# A nanobody on the helical face of Snu13

The surface covered by this nanobody belonged to small nuclear ribonucleoprotein associated homolog 13, or Snu13, a eukaryotic RNA-binding protein. It was mostly helical, with asparagines and a threonine along one stretch, leucines, an isoleucine and a histidine along another, and charged residues scattered among them.

The target sequence: MADDGVNPKAFPLADTNLSQKLMDLVQQAMNYKQLKKGANEATKTLNRGISEIIVMAADAEPLEILLHLPLLCEDKNVPYVFVRSKAALGRACGVTRPVIAASITQNEGSQLKSQIQKIKEDVEKLLI

The starting nanobody: QVQLQESGGGSVQAGGSLRLSCVASGSISDIFIMDWYRQAPGKQRELVAGIIDDGRTFYGDFVKGRFTISRDNAKNTVYLQMDSLKPEDTAVYYCAAITEDEGEETYIYWGHGTQVTVSS

Modelled complex:
């Protein structure tokens, strides 16, 4: 009901609270060089086995440019989630243009490791 | 700009096989994924299979090992081998190409579609 106007194929969709946590994590991942931006780059991180979380924008036009990502994520057992706005995702990525997909990448020595793990658990609850 | 042309559709009996082809032309170096979608009358278009520029493939859940996507880079052609066909597979099958240009813009291009009809 609250998701009127969102393509139903953009599943799962983060609520407001999780979306803010995701935007904060994306921005920190960018600062720590643990972020890849774009659908092609996100695809590459999944193929290389280095992705922790895939974040996508539900307002990508057309959404079909992203629909391979959920399938790849399921194959690789990587959590994935949509947020409502490509503009907001772009700002979190530190760019002035919209971003339709981003990959938060693994780093064993990262200071973000526990924050990434907590958010992965929140995203995984949406995928049951 | 990318142009896509499907071929190989037709009518078969349940349990039969068909091989679809999709030839890409134009700015083909920008393509990072080639997909097959299908759409049955009154249904939403659904992703069937795709192949990434590094050769990795993925399939929609309903495929269950019955379809195989492959590519011949020399011919800029992607194939969909469809085995053990069921009446539920009856649809128009569309080839699609997903591109990313140097400005990091992502586009999708569609073929005109080819009809697959599976009779019981």
């Amino acid at each position: 009901m609250a998701d009127d106007g969102v393509n139903p194929k953009a599943f799962p969709l983060a609520d407001t609270n999780l979306s803010q946590k995701l935007m904060d994590l994306v921005q920190q991942a960018m600062n720590y060089k643990q972020l890849k931006k774009g659908a092609n780059e996100a695809t590459k991180t999944l193929n290389r086995g280095i992705s922790e979380i895939i974040v996508m924008a539900a307002d990508a036009e057309p959404l079909e440019i992203l629909l391979h990502l959920p399938l790849l994520c399921e194959d690789k057992n990587v959590p994935y989630v949509f947020v409502r706005s490509k503009a907001a995702l772009g700002r979190a990525c530190g760019v002035t243009r919209p971003v339709i997909a981003a990959s938060i990448t693994q780093n064993e020595g990262s200071q973000l490791k526990s924050q990434i793990q907590k958010i992965k658990e929140d995203v995984e609850k949406l995928l049951i | 700009q990318v142009q896509l042309q499907e071929s190989g559709g037709g009518s078969v009996q349940a349990g039969g096989s068909l091989r679809l082809s999709c030839v890409a032309s134009g700015s083909i170096s920008d393509i990072f994924i080639m997909d097959w979608y299908r759409q049955a009358p009154g249904k939403q278009r659904e992703l069937v299979a795709g192949i990434i520029d590094d050769g990795r493939t993925f399939y929609g859940d309903f495929v269950k090992g019955r379809f195989t996507i492959s590519r011949d880079n020399a011919k800029n052609t992607v194939y969909l081998q469809m085995d053990s066909l069921k009446p539920e597979d009856t649809a128009v099958y569309y080839c699609a190409a997903i591109t990313e240009d140097e400005g990091e813009e992502t586009y999708i291009y569609w073929g005109h579609g080819t009809q697959v009809t599976v009779s019981s």

All structures and outcomes here were computed, not measured, and real binding may differ. Residues were numbered sequentially along each chain, not by an antibody scheme. Each mutant was built on the best design so far, the baseline, and compared with it.

## Across the helices

The first mutant, F32W with F58Y and G103Y, was expected to strengthen the complex greatly. In CDR1, Trp32 kept the target's Ala39 and Asn40 and added Thr43. In CDR2, Tyr58 extended a contact with the target's His68 and Leu71 to Leu72, while Tyr103 in CDR3 found no steady partner. Broader aromatic packing may have helped, though no swap was isolated. All three entered the baseline.

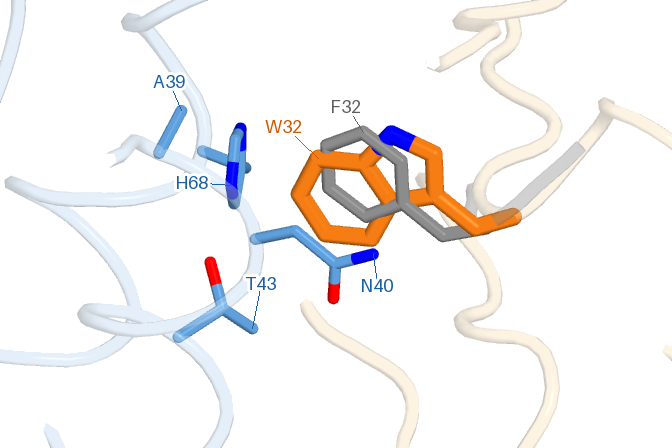
F32W, with the old side chain gray, the new one orange, and target residues Ala39, Asn40, Thr43 and His68 blue. Dashes in these pictures mark polar contacts in a single prediction; some don't hold up in repeat predictions, and the text doesn't count them.

When R56F and I108L were introduced, the predicted complex was weaker, and the baseline stood. Phe56 in CDR2 still lay against the target's Asn47 but could not hydrogen-bond to it as arginine had. Leu108 in CDR3 kept the target's Pro62 and Glu64 but lost Ile65.

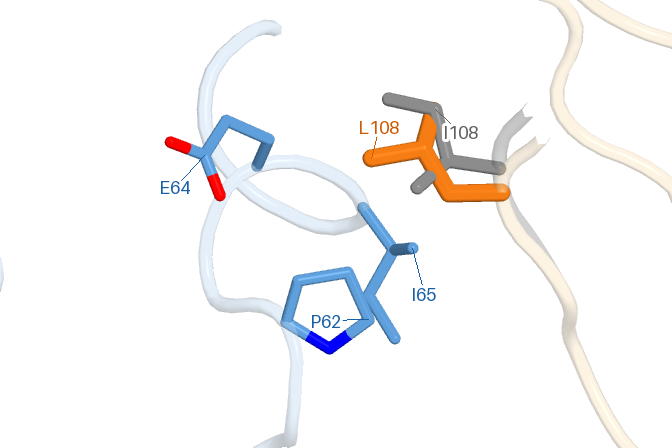
I108L beside target residues Pro62, Glu64 and Ile65.

When W32F, E104D and E105P were modeled, the complex was greatly destabilized, and none was kept. Pro105 in CDR3 reached the target's Ile65, but Asp104 lost the glutamate's salt bridge to the target's Arg97. The nanobody shifted, and its Arg56 and Glu100 lost hydrogen bonds to the target's Asn47 and Asn40, respectively. Proline's constrained backbone may have reshaped the loop.

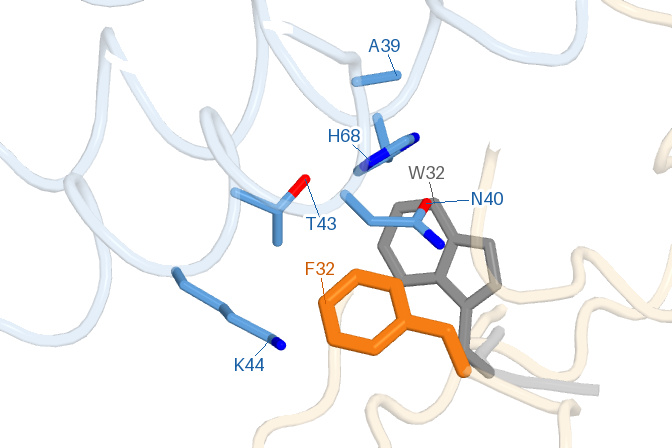
W32F among target residues Ala39, Asn40, Thr43, Lys44 and His68.

Pairing W32F with I98L was expected to strengthen the complex, and both swaps joined the baseline. Phe32 gave up the target's Ala39 and Thr43 but held Asn40, and Leu98 in CDR3 met the target's Ile65 as isoleucine had. The binder's framework Tyr37 gained a hydrogen bond to the target backbone at Glu64. Leucine's different branching perhaps let this region settle, but the credit belonged to the pair.

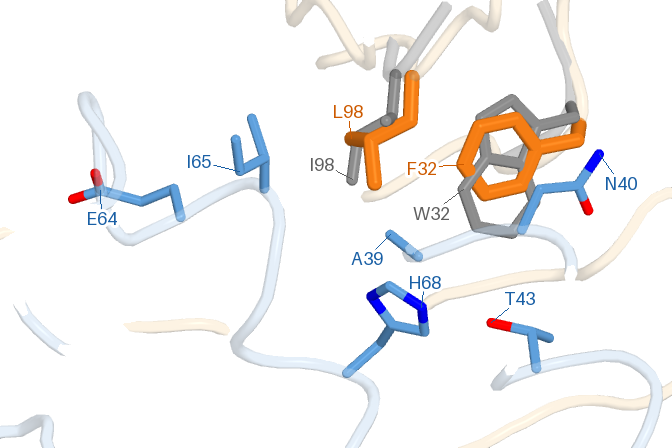
W32F and I98L with target residues Ala39, Asn40, Thr43, Glu64, Ile65 and His68.

## Around the target's His68

With I33Y and D54H introduced, the predicted complex was far weaker, and both were dropped. Ile33 in CDR1 had rested on the target's His68, and Asp54 in CDR2 had hydrogen-bonded to its Asn47. The larger rings may have crowded these sites, but the mutant could not be placed reliably enough to tell.

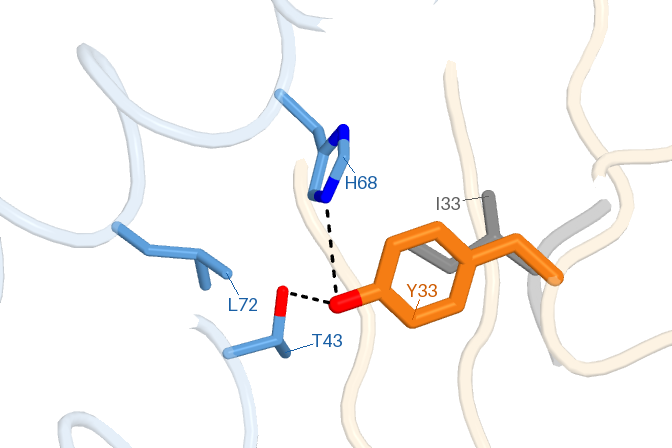
I33Y near target residues Thr43, His68 and Leu72.

When I33R, E104D and E105H were modeled, the complex was sharply destabilized, leaving the baseline as it was. Arg33 hydrogen-bonded to the target's His68 and its backbone at Glu64 and Ile65, Asp104 kept the salt bridge, and His105 made no lasting contact. However, the binder's Ile52 lost the target's Leu72, and the binder's Ile108 came away from Glu64 and Ile65. New hydrogen bonds apparently did not repay the lost packing.

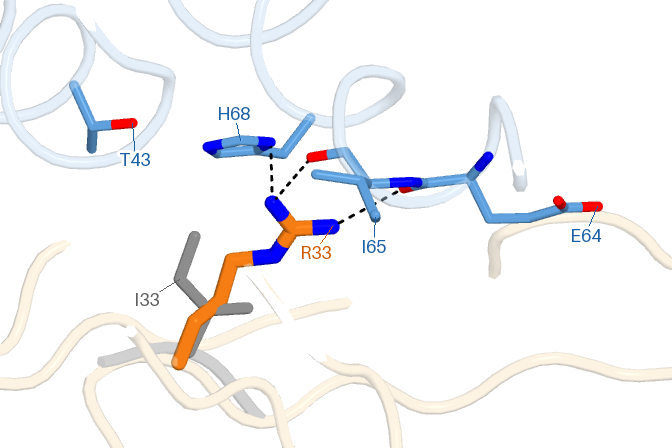
I33R with target residues Thr43, Glu64, Ile65 and His68.

## CDR3 and the patch around the target's Ile65

I108Y alone was expected to weaken the complex greatly and was discarded. Isoleucine had fitted against the target's Pro62, Glu64 and Ile65, whereas tyrosine left the nanobody's position uncertain. The site seemed to suit a compact aliphatic side chain better than a long ring.

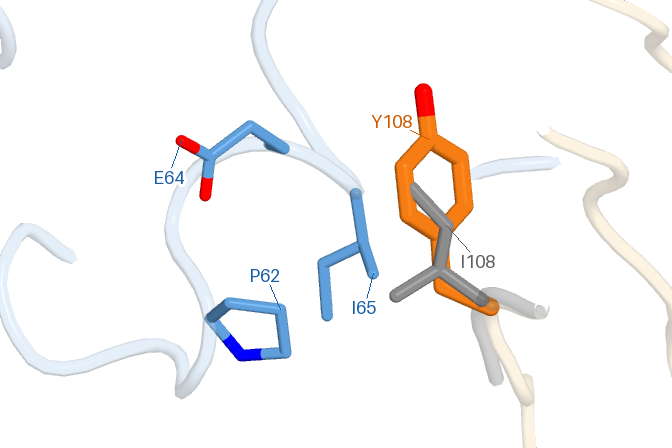
I108Y, overlaid on the baseline pose, beside target residues Pro62, Glu64 and Ile65.

When E104D was introduced by itself, predicted binding was about the same, so Glu104 stayed. The glutamate had formed a salt bridge with the target's Arg97 while sitting near its like-charged Glu41. The shorter aspartate only grazed Arg97. Either the bridge mattered little, or losing an attraction and a repulsion together evened out.

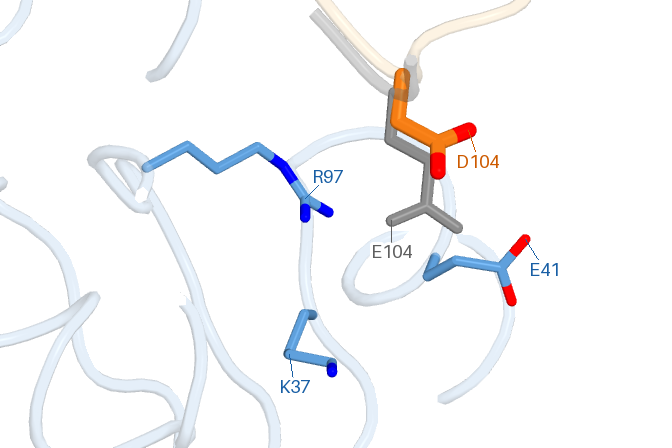
E104D near target residues Lys37, Glu41 and Arg97.

Modeling L98F with E100K destabilized the complex severely, and neither was retained. Leu98 had touched the target's Ile65, and Glu100 had hydrogen-bonded to its Asn40, close to Glu41. Lysine might have seemed a good match for that acidic neighbor, but no dependable arrangement emerged, and the charge reversal could not be separated from phenylalanine's bulk.

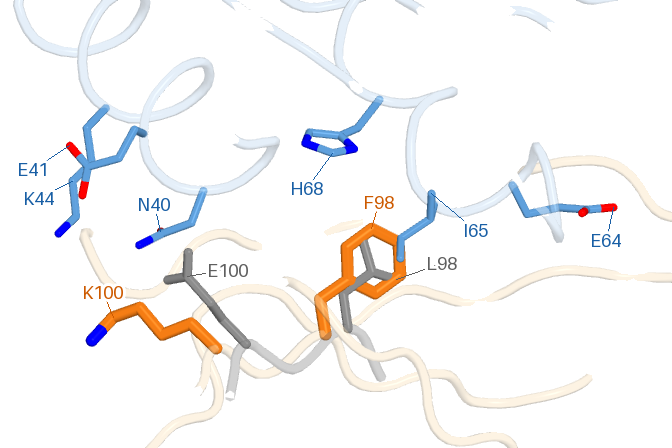
L98F and E100K with target residues Asn40, Glu41, Lys44, Glu64, Ile65 and His68.

F32S, Y59F and I108T together were expected to weaken the complex greatly, so the baseline held. Phe32 had leaned on the target's Asn40, Tyr59 in CDR2 had just brushed its Leu71, and Ile108 had covered its Ile65 patch. The small, polar serine and threonine plausibly removed useful packing, although the mutant's placement was too doubtful to show this.

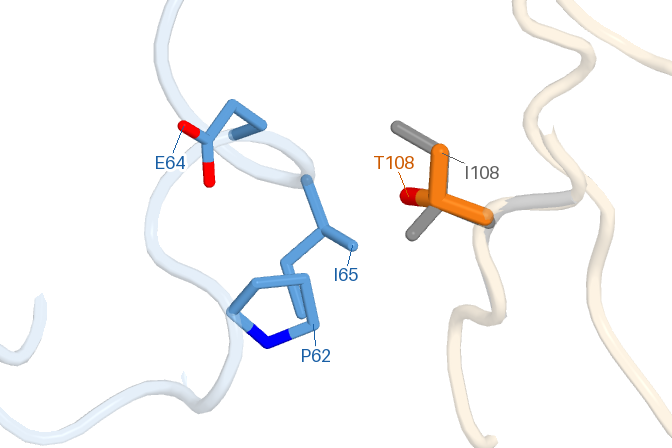
I108T, overlaid on the baseline pose, with target residues Pro62, Glu64 and Ile65.

When Y59W and T106G were introduced, the predicted complex was much weaker, and both were set aside. Trp59, like tyrosine, hardly reached the target's Leu71, and Gly106 lost most of threonine's contact with its Ile65. The binder's Tyr37 lost its hydrogen bond, while the binder's Glu100 switched from the target's Asn40 side chain to the backbone of Ala39 and Asn40. Glycine may also have loosened CDR3.

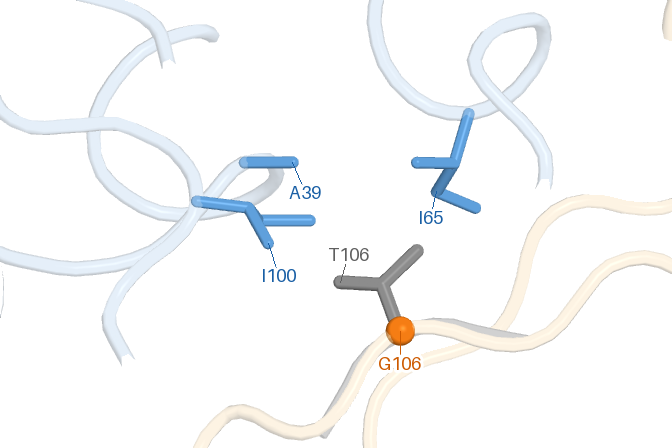
T106G near target residues Ala39, Ile65 and Ile100.

## Along the target's Asn40 and Asn47

When I52M and I108V were modeled, the complex was destabilized, and the baseline remained. Met52 in CDR2 kept the target's Thr43 and Leu72 and added Asn47, while the shorter Val108 lost the target's Glu64. Either swap could have been responsible.

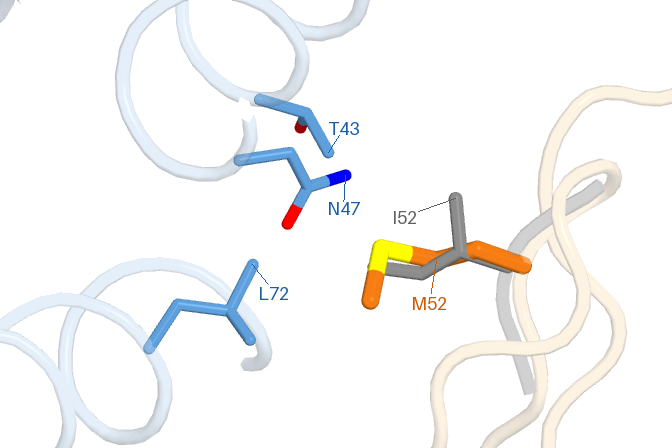
I52M beside target residues Thr43, Asn47 and Leu72.

I52T alone was expected to strengthen the complex, and this mutant became the baseline. Threonine traded isoleucine's packing against the target's Thr43 and Leu72 for a hydrogen bond to its Asn47. The binder's Phe32 and Arg56 also gained contacts with the target's Ala39 and Lys76, respectively. A small hydroxyl-bearing side chain appeared to suit the neighboring amide.

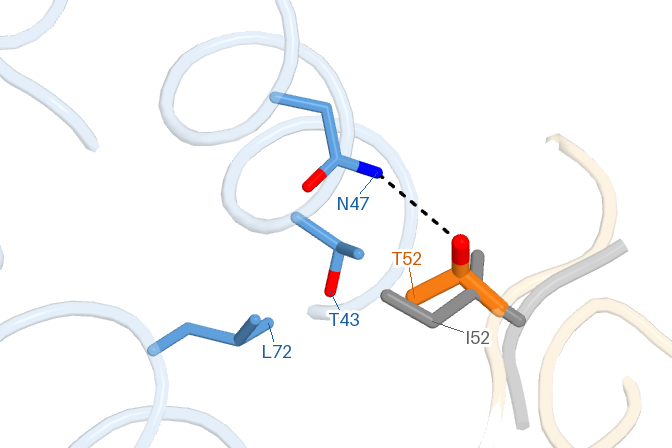
I52T beside target residues Thr43, Asn47 and Leu72.

With S29D and R56G introduced, predicted binding was little different, and neither was adopted. Position 29 in CDR1 had no steady contact before or after. Gly56 gave up arginine's hydrogen bonds to the target's Asn47 and its packing, but removed a positive charge near the target's Lys76. That relief may have compensated, as may new contacts from the binder's Leu47 and Thr52 to the target's His68 and Thr43.

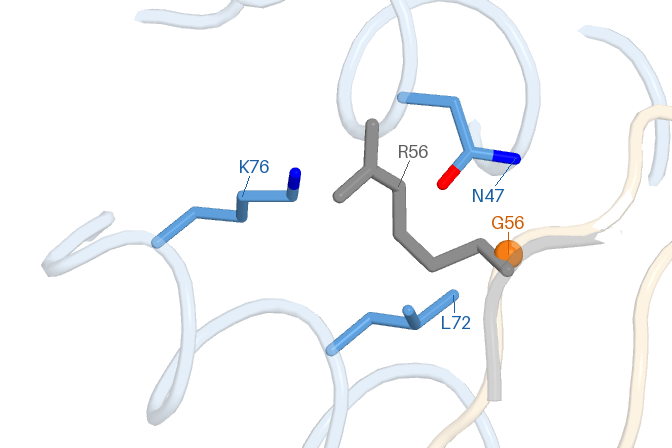
R56G with target residues Asn47, Leu72 and Lys76.

When F32H was modeled, the complex was destabilized, so phenylalanine stayed. Histidine gained a hydrogen bond to the target's Asn40 but lost its Ala39, and the binder's Arg56 no longer lay against the target's Lys76. A less polar ring seemed preferable here.

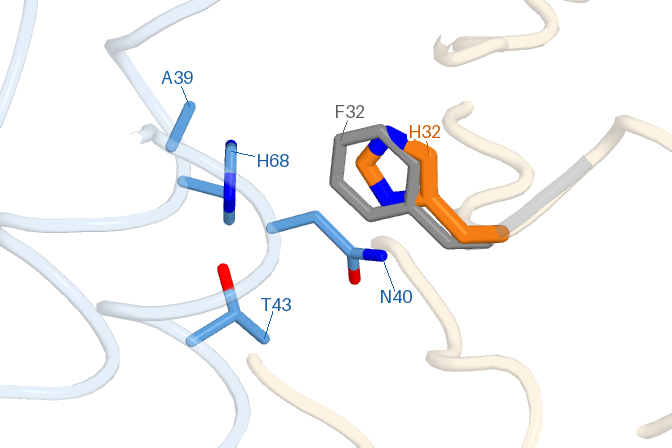
F32H among target residues Ala39, Asn40, Thr43 and His68.

## The whole interface

The best design carried I52T, F58Y, I98L and G103Y, and was predicted to bind far better than the start.

Its sequence: QVQLQESGGGSVQAGGSLRLSCVASGSISDIFIMDWYRQAPGKQRELVAGITDDGRTYYGDFVKGRFTISRDNAKNTVYLQMDSLKPEDTAVYYCAALTEDEYEETYIYWGHGTQVTVSS

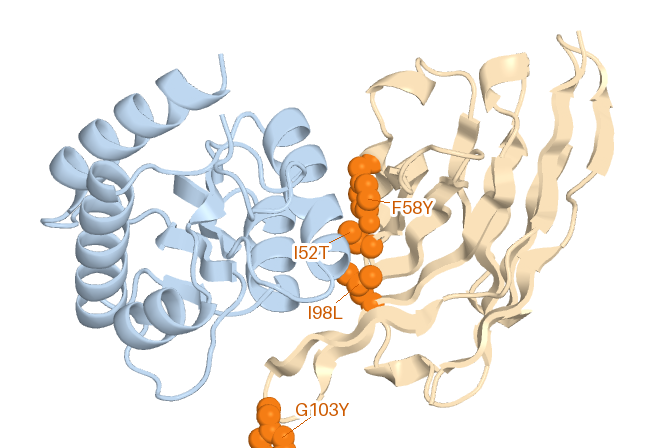
The final complex, with the target pale blue, the binder pale orange and side chains that differ from the start as orange spheres.

The predictions favored a binder that covered the target's Ile65 patch with Leu98, Thr106 and Ile108, while framework Tyr37 and Trp110 met the target's Glu64. They favored the compact Ile33 and aromatic Tyr58 against the target's His68, a hydrophobic ring at binder position 32, and polar Thr52 and Asp54 beside the target's Asn47. The binder's Glu100 supplied a hydrogen bond to the target's Asn40, whereas binder positions 56 and 104 tolerated glycine and aspartate, respectively.

The predictions disfavored tyrosine at binder position 108 and histidine at 32. Less certainly, because they came with other swaps, they disfavored larger residues at 33, proline or glycine at 105 and 106, respectively, and the other replacements tried for Ile108.